Biochemist: The target is 5-carboxymethyl-2-hydroxymuconate isomerase from Streptomycetaceae: MPHLTVEYSANTAGSFDPRSLAEDLHQAVVTIAGGRAGGCKTRFVRQDEVYIADGSPHYAMVHLEIALLSGRTAETKRALSAAAIDLLRRHVAPMPRFEVQCSVDIRDLDGDAYARHDEPRTEQ

The starting binder is a 124-residue nanobody: DVQLVESGGGLVQPGGSLRLSCAASGRIDSNYWMGWFRQAPGKEREFIGAINWALRIAYYAVSEKGRFTISRDNSKNTLYLQMNSLRPEDTAVYYCAAFPSIEGLQKSGEGIYWGQGTLVTVSS

Folding the sequences together gives this model.
Amino acid sequence: MPHLTVEYSANTAGSFDPRSLAEDLHQAVVTIAGGRAGGCKTRFVRQDEVYIADGSPHYAMVHLEIALLSGRTAETKRALSAAAIDLLRRHVAPMPRFEVQCSVDIRDLDGDAYARHDEPRTEQ
Amino acid sequence: DVQLVESGGGLVQPGGSLRLSCAASGRIDSNYWMGWFRQAPGKEREFIGAINWALRIAYYAVSEKGRFTISRDNSKNTLYLQMNSLRPEDTAVYYCAAFPSIEGLQKSGEGIYWGQGTLVTVSS
């Protein structure tokens, strides 16, 4: 069950559409790593206080972590991080007064220790 | 049913260029990858790269050094491989393929459609 976390500095807020980005990220996970889009969960975490490099206010960051159940090949993880960084680049609008630093990390979830429970929707 | 037919192979001198085409018949899901492989005599089939039209992402094998470019013309349902600065080591049968995920290529190979191949010979 892929878990995606987009952590971003406050000065990038509004530079991308979270819904549009999540849709593309979920599709990338499915077409690269396999599985079902219905298992993907993306959360967006705004960071109001950051210190990047020497602390200059022109620095900005967008960091994506993708956690997958273990067992994917190194090539699959490389393909996913390459696709994800390209999606971040395309979604974040140009901000010429900032140096926007984007990064992606792929992590394994221990399948033997991972647990989930879904409570079904019973009313429309 | 999906059929893939490669064309454009032939004899080319070292340093030359060649463009291969892959015509697809039948319906291919826009979330499929379409890509190129090659097999030199006595060697295993080697992935070159692929493009995912829905995500508008191209992915190339790590060994690829930027001499080859993959493109797709959805109006003609055609995939291209542009090969520049050709060397004798590029002599191989080149195959077009359509597949649902990168992970699937690395493991089972199920769900892959293959073309028949087109021979490229780089020689004086």
């Amino acid at each position: 069950m892929p878990h995606l976390t987009v952590e971003y500095s406050a000065n990038t807020a509004g530079s991308f559409d979270p819904r549009s980005l999540a849709e593309d990220l979920h599709q990338a996970v499915v077409t690269i790593a396999g599985g079902r889009a219905g298992g993907c969960k993306t959360r967006f975490v705004r960071q109001d206080e950051v210190y990047i490099a020497d602390g200059s206010p022109h620095y900005a960051m967008v960091h994506l972590e993708i956690a997958l159940l273990s067992g994917r090949t190194a090539e699959t993880k490389r393909a996913l991080s390459a696709a994800a960084i390209d999606l971040l680049r395309r979604h974040v609008a140009p901000m010429p007064r900032f140096e926007v630093q984007c990064s992606v990390d792929i992590r394994d979830l221990d399948g033997d220790a991972y647990a989930r429970h879904d409570e079904p929707r019973t009313e429309q | 049913d999906v059929q893939l037919v490669e064309s454009g192979g032939g004899l080319v001198q070292p340093g030359g260029s060649l463009r291969l085409s892959c015509a697809a018949s039948g319906r291919i899901d826009s979330n499929y990858w379409m890509g190129w492989f090659r097999q030199a005599p006595g060697k295993e089939r080697e992935f070159i790269g692929a493009i995912n039209w829905a995500l508008r992402i191209a992915y190339y094998a790590v060994s690829e050094k930027g001499r080859f470019t993959i493109s797709r013309d959805n109006s003609k349902n055609t995939l291209y491989l542009q090969m520049n600065s050709l060397r004798p080591e590029d002599t191989a049968v080149y195959y077009c393929a359509a597949f649902p995920s990168i992970e699937g290529l690395q493991k089972s190979g199920e769900g892959i459609y293959w073309g028949q191949g087109t021979l490229v010979t780089v020689s004086s």

Where do they meet?

Structural biologist: On two mostly helical stretches of the target, Asp24 to Gly34 and Gly71 to Arg90, chiefly through the binder's CDR2 and CDR3 loops. Numbering is sequential along each chain. All structures and effects here are computed predictions, judged at the interface, rather than measurements.

Biochemist: If N52K/L55D in CDR2 were the only difference from the start, our first incumbent, would binding remain the same?

Structural biologist: No, it is predicted to fall sharply. Binder Leu55 rests against target Asp24, Gln27 and Ala28, while binder Asn52 grazes target Thr31. The variant has no reliable placement. Its aspartate may repel target Asp24, though the lysine could also contribute.

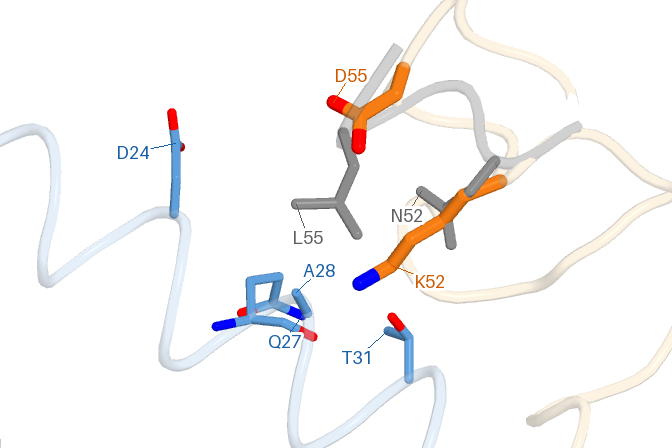
N52K/L55D overlaid on the earlier pose, with old side chains gray, new ones orange, and target Asp24, Gln27, Ala28 and Thr31 blue. Here and below, any dashes link polar atoms that lie close in one sampled model; the text follows the consensus of the predictions, so the two can differ.

Biochemist: In what direction, if any, would N31E/L55Y move binding?

Structural biologist: Steeply downward, by prediction. Asn31 in CDR1 hydrogen-bonds to target Gln27, which binder Leu55 also touches. Two larger side chains may crowd that patch, but the new arrangement is uncertain.

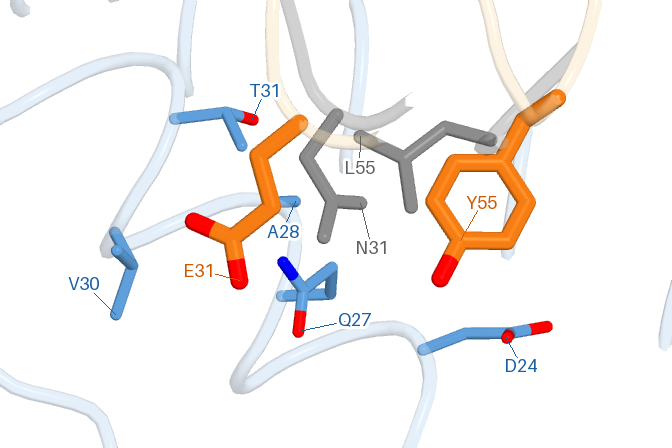
N31E/L55Y overlaid on the earlier pose, near target Asp24, Gln27 and Ala28.

Biochemist: How does S101F in CDR3 stack up against the incumbent?

Structural biologist: Behind it in predicted binding. The serine touches target Thr31; phenylalanine also reaches target Ile32 and Gly34, but binder Asn31 loses its packing against target Gln27. Accommodating the ring may cost fit elsewhere.

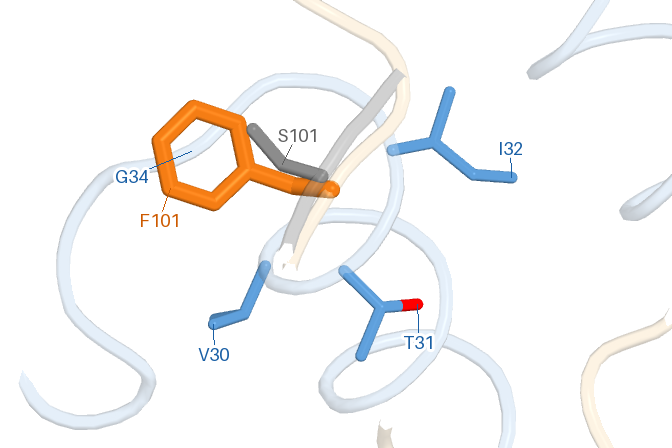
S101F beside target Thr31, Ile32 and Gly34.

Biochemist: Would binding stay the same with N52G/R56T/P100E?

Structural biologist: No, a large drop is predicted. Binder Asn52 and Pro100 only brush target Thr31, and binder Arg56 skims target Arg90. Such faint contacts don't explain why the variant finds no convincing pose. Adding glycine and removing proline might loosen the loops.

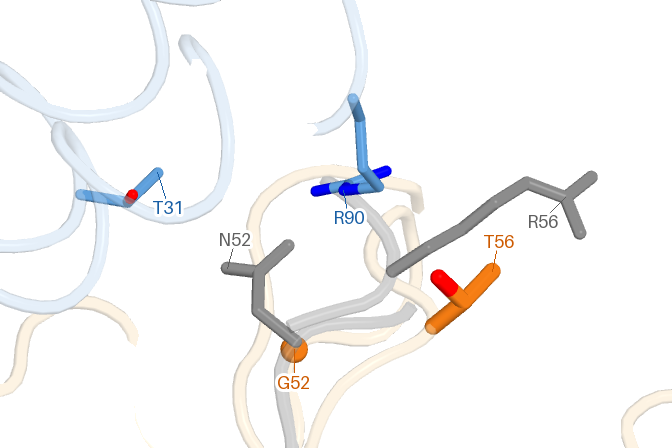
N52G and R56T overlaid on the earlier pose, near target Thr31 and Arg90.

Biochemist: Which way would N52L/R56L/Y59L, all in CDR2, move binding?

Structural biologist: Downward, in the model. Binder Tyr59 lies against target Glu75, Arg78 and Ala79, hydrogen-bonding to the first two. Leucine's side chain cannot make those bonds, but with three changes and no dependable pose, the cause stays open.

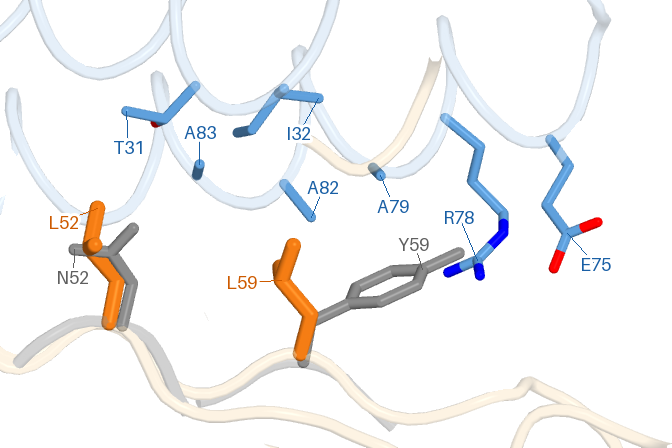
Y59L and N52L with target Thr31, Glu75, Arg78 and Ala79.

Biochemist: How does L55G compare with the incumbent?

Structural biologist: Far behind in predicted binding. Glycine removes the side chain covering target Asp24, Gln27 and Ala28, and no clear pose emerges. Lost nonpolar packing and a floppier CDR2 are both plausible causes.

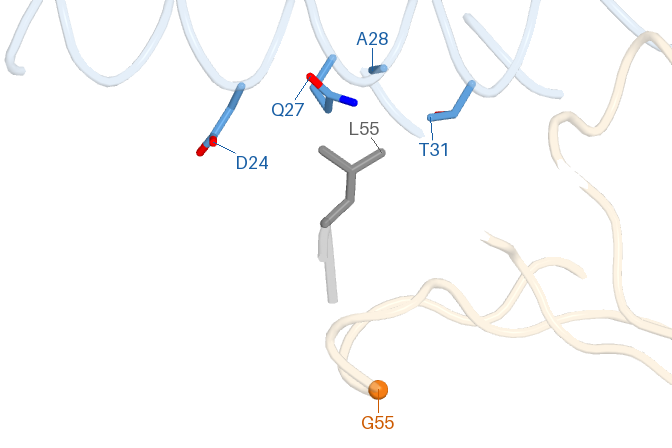
L55G overlaid on the earlier pose, near target Asp24, Gln27 and Ala28.

Biochemist: Would R56E/I102M/E103Q leave binding unchanged?

Structural biologist: No, it is expected to decrease greatly. In CDR3, Ile102 and Glu103 form backbone-to-backbone hydrogen bonds with target Thr31 and Ile32 respectively. The glutamate also bonds to target Thr76 and touches target Arg72, where its negative charge may help. The variant cannot be placed reliably, and no change is isolated.

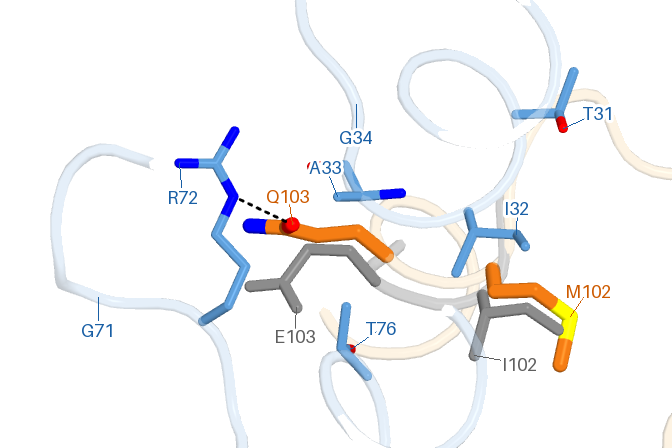
I102M and E103Q with target Thr31, Ile32, Arg72 and Thr76.

Biochemist: Where would I102W alone take binding?

Structural biologist: Downward, by prediction. Binder Ile102 nestles against target Ile32, a natural hydrophobic pairing. Tryptophan may be too bulky to preserve the adjacent backbone bonds, though its placement is uncertain.

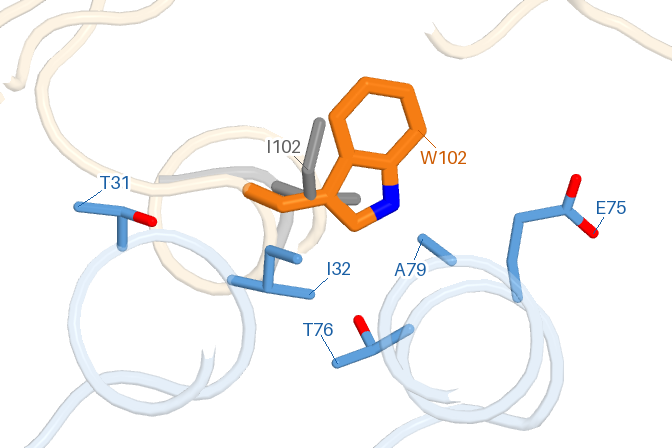
I102W with target Thr31, Ile32, Thr76 and Ala79.

Biochemist: How does N31E/I102L measure up?

Structural biologist: Far behind the incumbent in modelled binding. It alters the binder's partners for target Gln27 and Ile32 and yields no trustworthy pose. Both variants containing N31E fare badly, but neither separates it from its companion change.

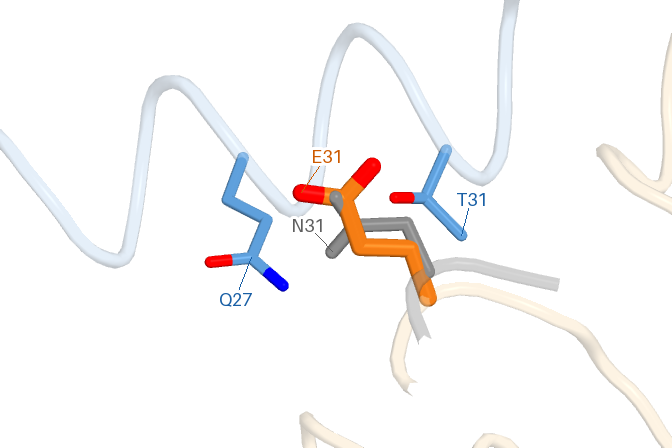
N31E beside target Gln27 and Thr31.

Biochemist: If Y59D were the only difference, would binding hold?

Structural biologist: No, it is predicted to plunge. The pose is unresolved, but aspartate removes the ring lying along the target helix and would bring negative charge toward target Glu75. Either could hurt.

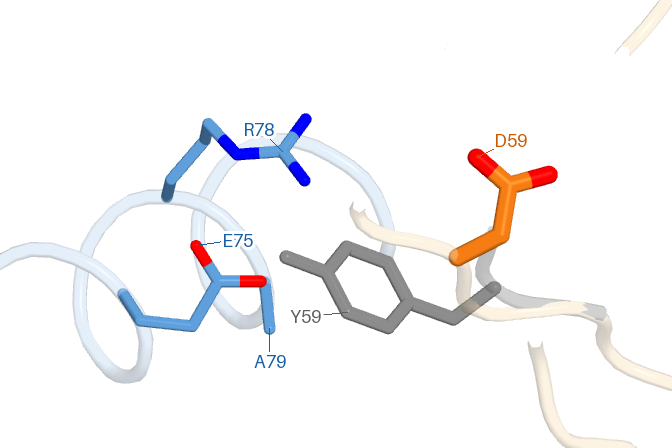
Y59D overlaid on the earlier pose, near target Glu75, Arg78 and Ala79.

Biochemist: In what direction would A54I/S108G move binding?

Structural biologist: Upward, by prediction, making this the incumbent. Neither position 54 in CDR2 nor 108 in CDR3 steadily touches the target before or after. Binder Asn31 even loses its hold on target Gln27, and binder Tyr60 its backbone bond to target Arg78. The contacts don't explain the gain.

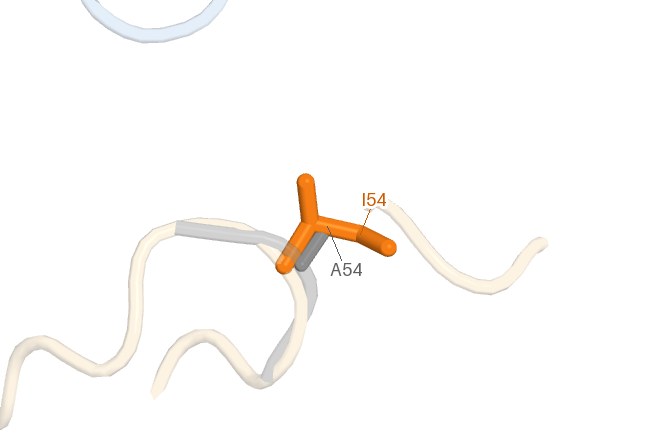
A54I, with no target residue close enough to draw.

Biochemist: How does W33L/Y59W/Q106K stack up against that incumbent?

Structural biologist: Far behind in predicted binding. Trp33 in CDR1 covers target Thr31 and Ile32 and bonds to the former's backbone; Gln106 in CDR3 bonds to target Thr73 and Thr76. Replacing both, along with binder Tyr59, may disturb all three loops. No credible pose remains.

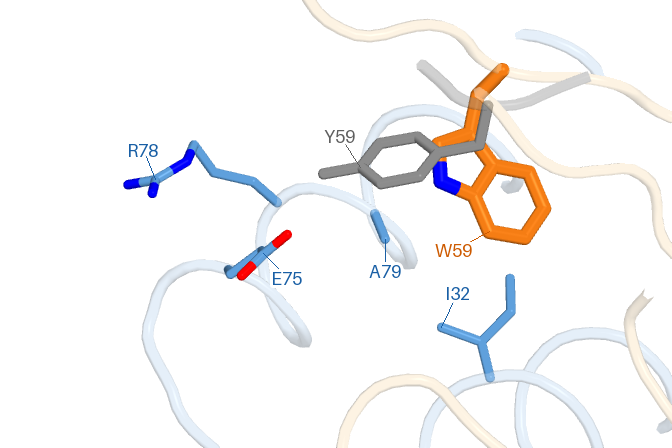
Y59W with target Ile32, Glu75, Arg78 and Ala79.

Biochemist: Would binding remain the same with L55I?

Structural biologist: No, a decrease is predicted. Both isomers touch target Gln27 and Ala28 and make a backbone bond to target Arg90, so the contacts offer no explanation. Branching nearer the backbone may fit less comfortably.

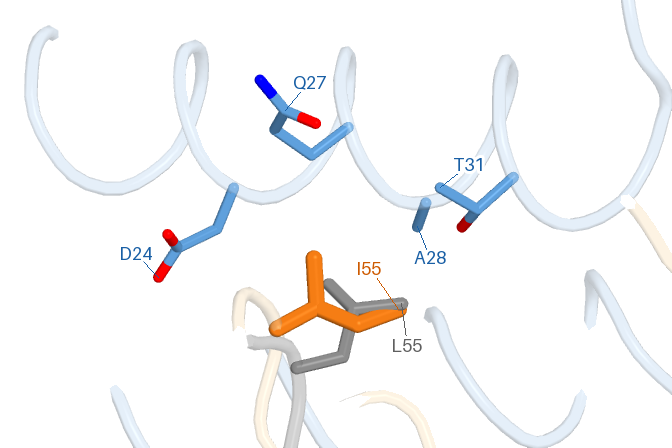
L55I beside target Asp24, Gln27 and Ala28.

Biochemist: Which way would S30D/A58T/Q106L shift binding?

Structural biologist: Upward in the model, so all three carry forward. Binder Leu106 gives up the bonds to target Thr73 and Thr76 but still lies against target Glu75. Binder Glu103 gains a bond to target Thr73, and binder Tyr60 regains its bond to target Arg78, perhaps compensating. Binder positions 30 and 58 make no steady contact, yet may share the credit.

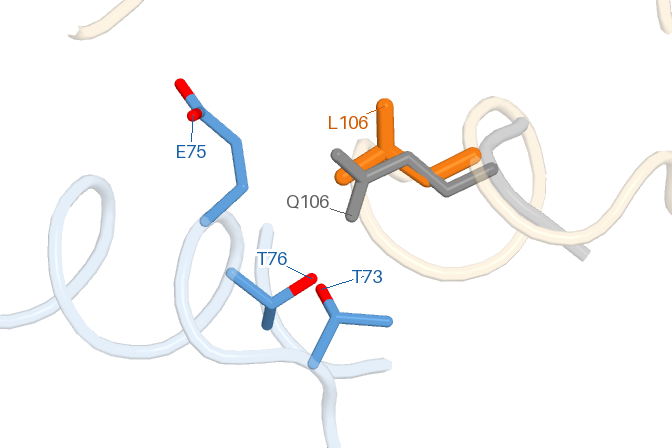
Q106L beside target Thr73, Glu75 and Thr76.

Biochemist: How does Y59N/S101N/L106V compare with this incumbent?

Structural biologist: Far behind in computed binding. Binder Asn59 merely grazes target Ala79, losing tyrosine's packing and bonds to target Glu75 and Arg78, and binder Tyr60 loses its backbone bond. Binder Asn101 still touches target Thr31, while binder Val106 shifts to target Thr73. Binder Arg56 also nears target Arg90, a like charge. The missing tyrosine is a likely contributor, given Y59D.

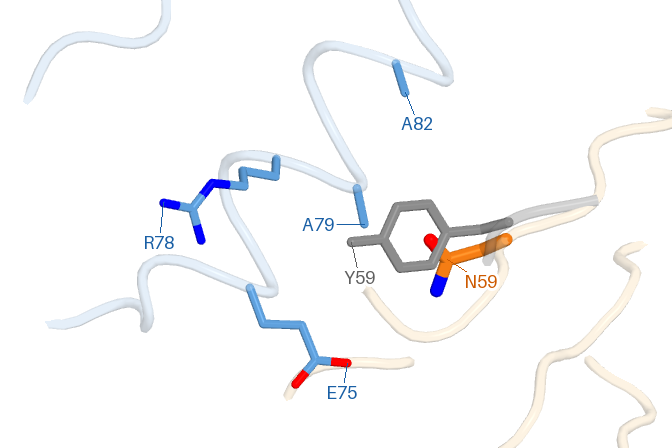
Y59N with target Glu75, Arg78, Ala79 and Ala82.

Biochemist: Would N31D/N52R/E103A leave binding where it is?

Structural biologist: No, a steep decline is predicted. Binder Glu103 touches target Ala33 and Arg72 and bonds to target Thr73 and Thr76, a network alanine could hardly sustain. The other two positions make only glancing contact, but their new charges may matter. The resulting pose is uncertain.

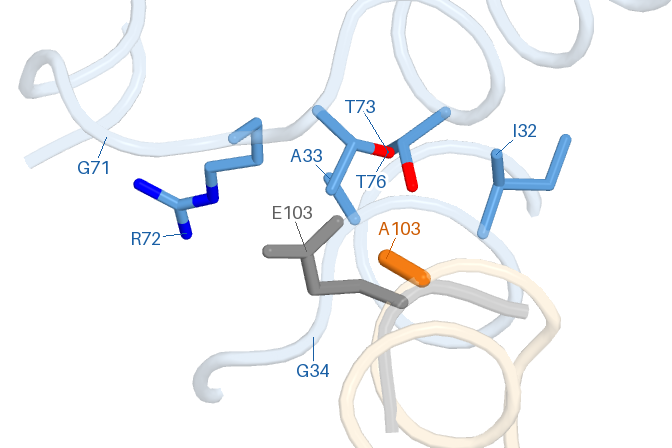
E103A overlaid on the earlier pose, near target Ala33, Arg72, Thr73 and Thr76.

Biochemist: In what direction would I57F in CDR2 move binding?

Structural biologist: Strongly upward, by prediction, and it becomes the incumbent. Isoleucine touches target Ala83 and Leu87; phenylalanine lies across target Ala82, Ala83 and Asp86. The small alanines probably leave a shallow surface suited to a flat ring. Binder framework residue Val62 also gains a backbone bond to target Glu75.

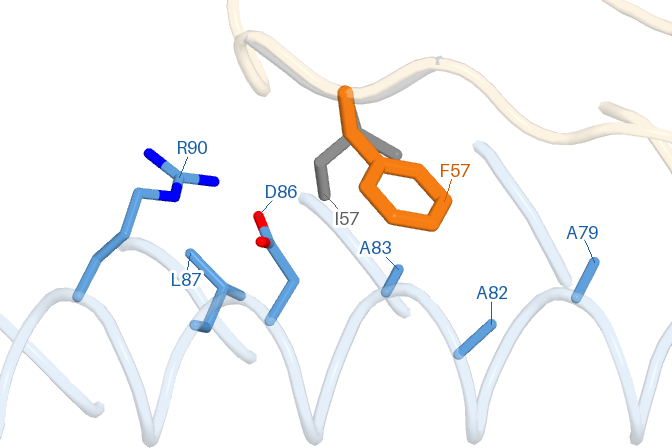
I57F with target Ala82, Ala83, Asp86 and Leu87.

Biochemist: How does N31T/N52L/G109E stack up?

Structural biologist: Behind the incumbent in predicted binding. The binder's new Thr31 remains peripheral and its Glu109 makes no steady contact. Binder Leu52 and Leu55 gain packing against target Thr31 and Asp24 respectively, but binder Val62 loses its bond to target Glu75. Closer contact with one helix may compromise the other.

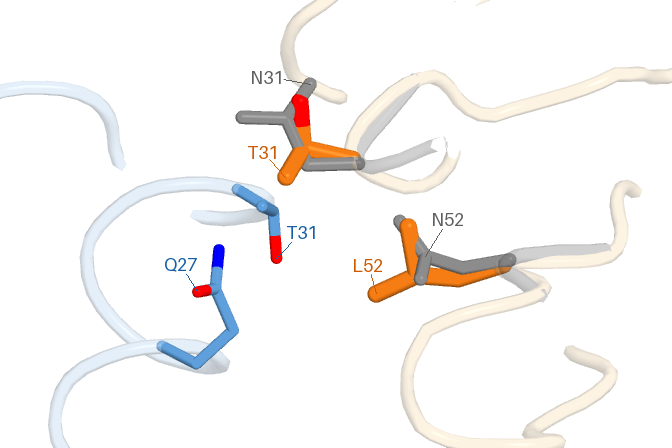
N31T and N52L beside target Gln27 and Thr31.

Biochemist: Which design is best overall?

Structural biologist: The one carrying S30D/A54I/I57F/A58T/Q106L/S108G, predicted to bind far better than the start. Its interface is confidently modelled, with binder Ile54 now resting against target Gln27. Its sequence is: DVQLVESGGGLVQPGGSLRLSCAASGRIDDNYWMGWFRQAPGKEREFIGAINWILRFTYYAVSEKGRFTISRDNSKNTLYLQMNSLRPEDTAVYYCAAFPSIEGLLKGGEGIYWGQGTLVTVSS

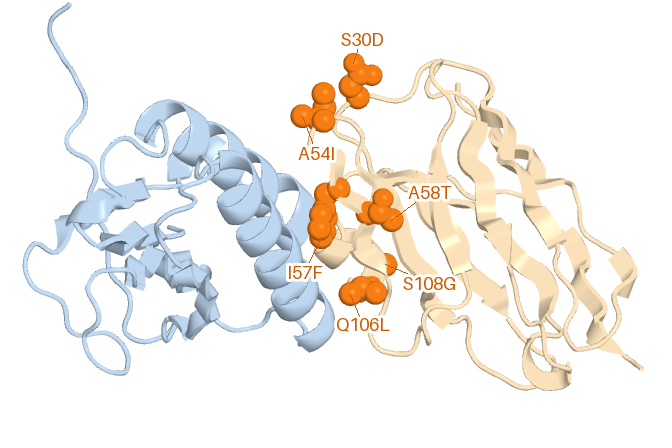
The final complex, target pale blue and binder pale orange, with side chains that differ from the start as orange spheres.

Biochemist: So what does this target want from a binder?

Structural biologist: In CDR2, the predictions favor leucine at 55 against target Gln27 and Ala28, phenylalanine at 57 over target Ala82 and Ala83, and tyrosine at 59 bonding to target Glu75 and Arg78. Around target Thr31 and Ile32, they favor keeping binder Trp33, a small Ser101 and Ile102. Binder Glu103 ties the target's Ile32 backbone to its Thr73 and Thr76, while leucine serves at binder position 106. Support for binder positions 33, 103 and 106 comes only from contacts and combined changes.

The predictions disfavor removing or rebranching the side chain at binder position 55, losing the tyrosine at 59, and placing bulky aromatics at 101 or 102. Extra contact seems worthwhile only when the rest of the interface can accommodate it.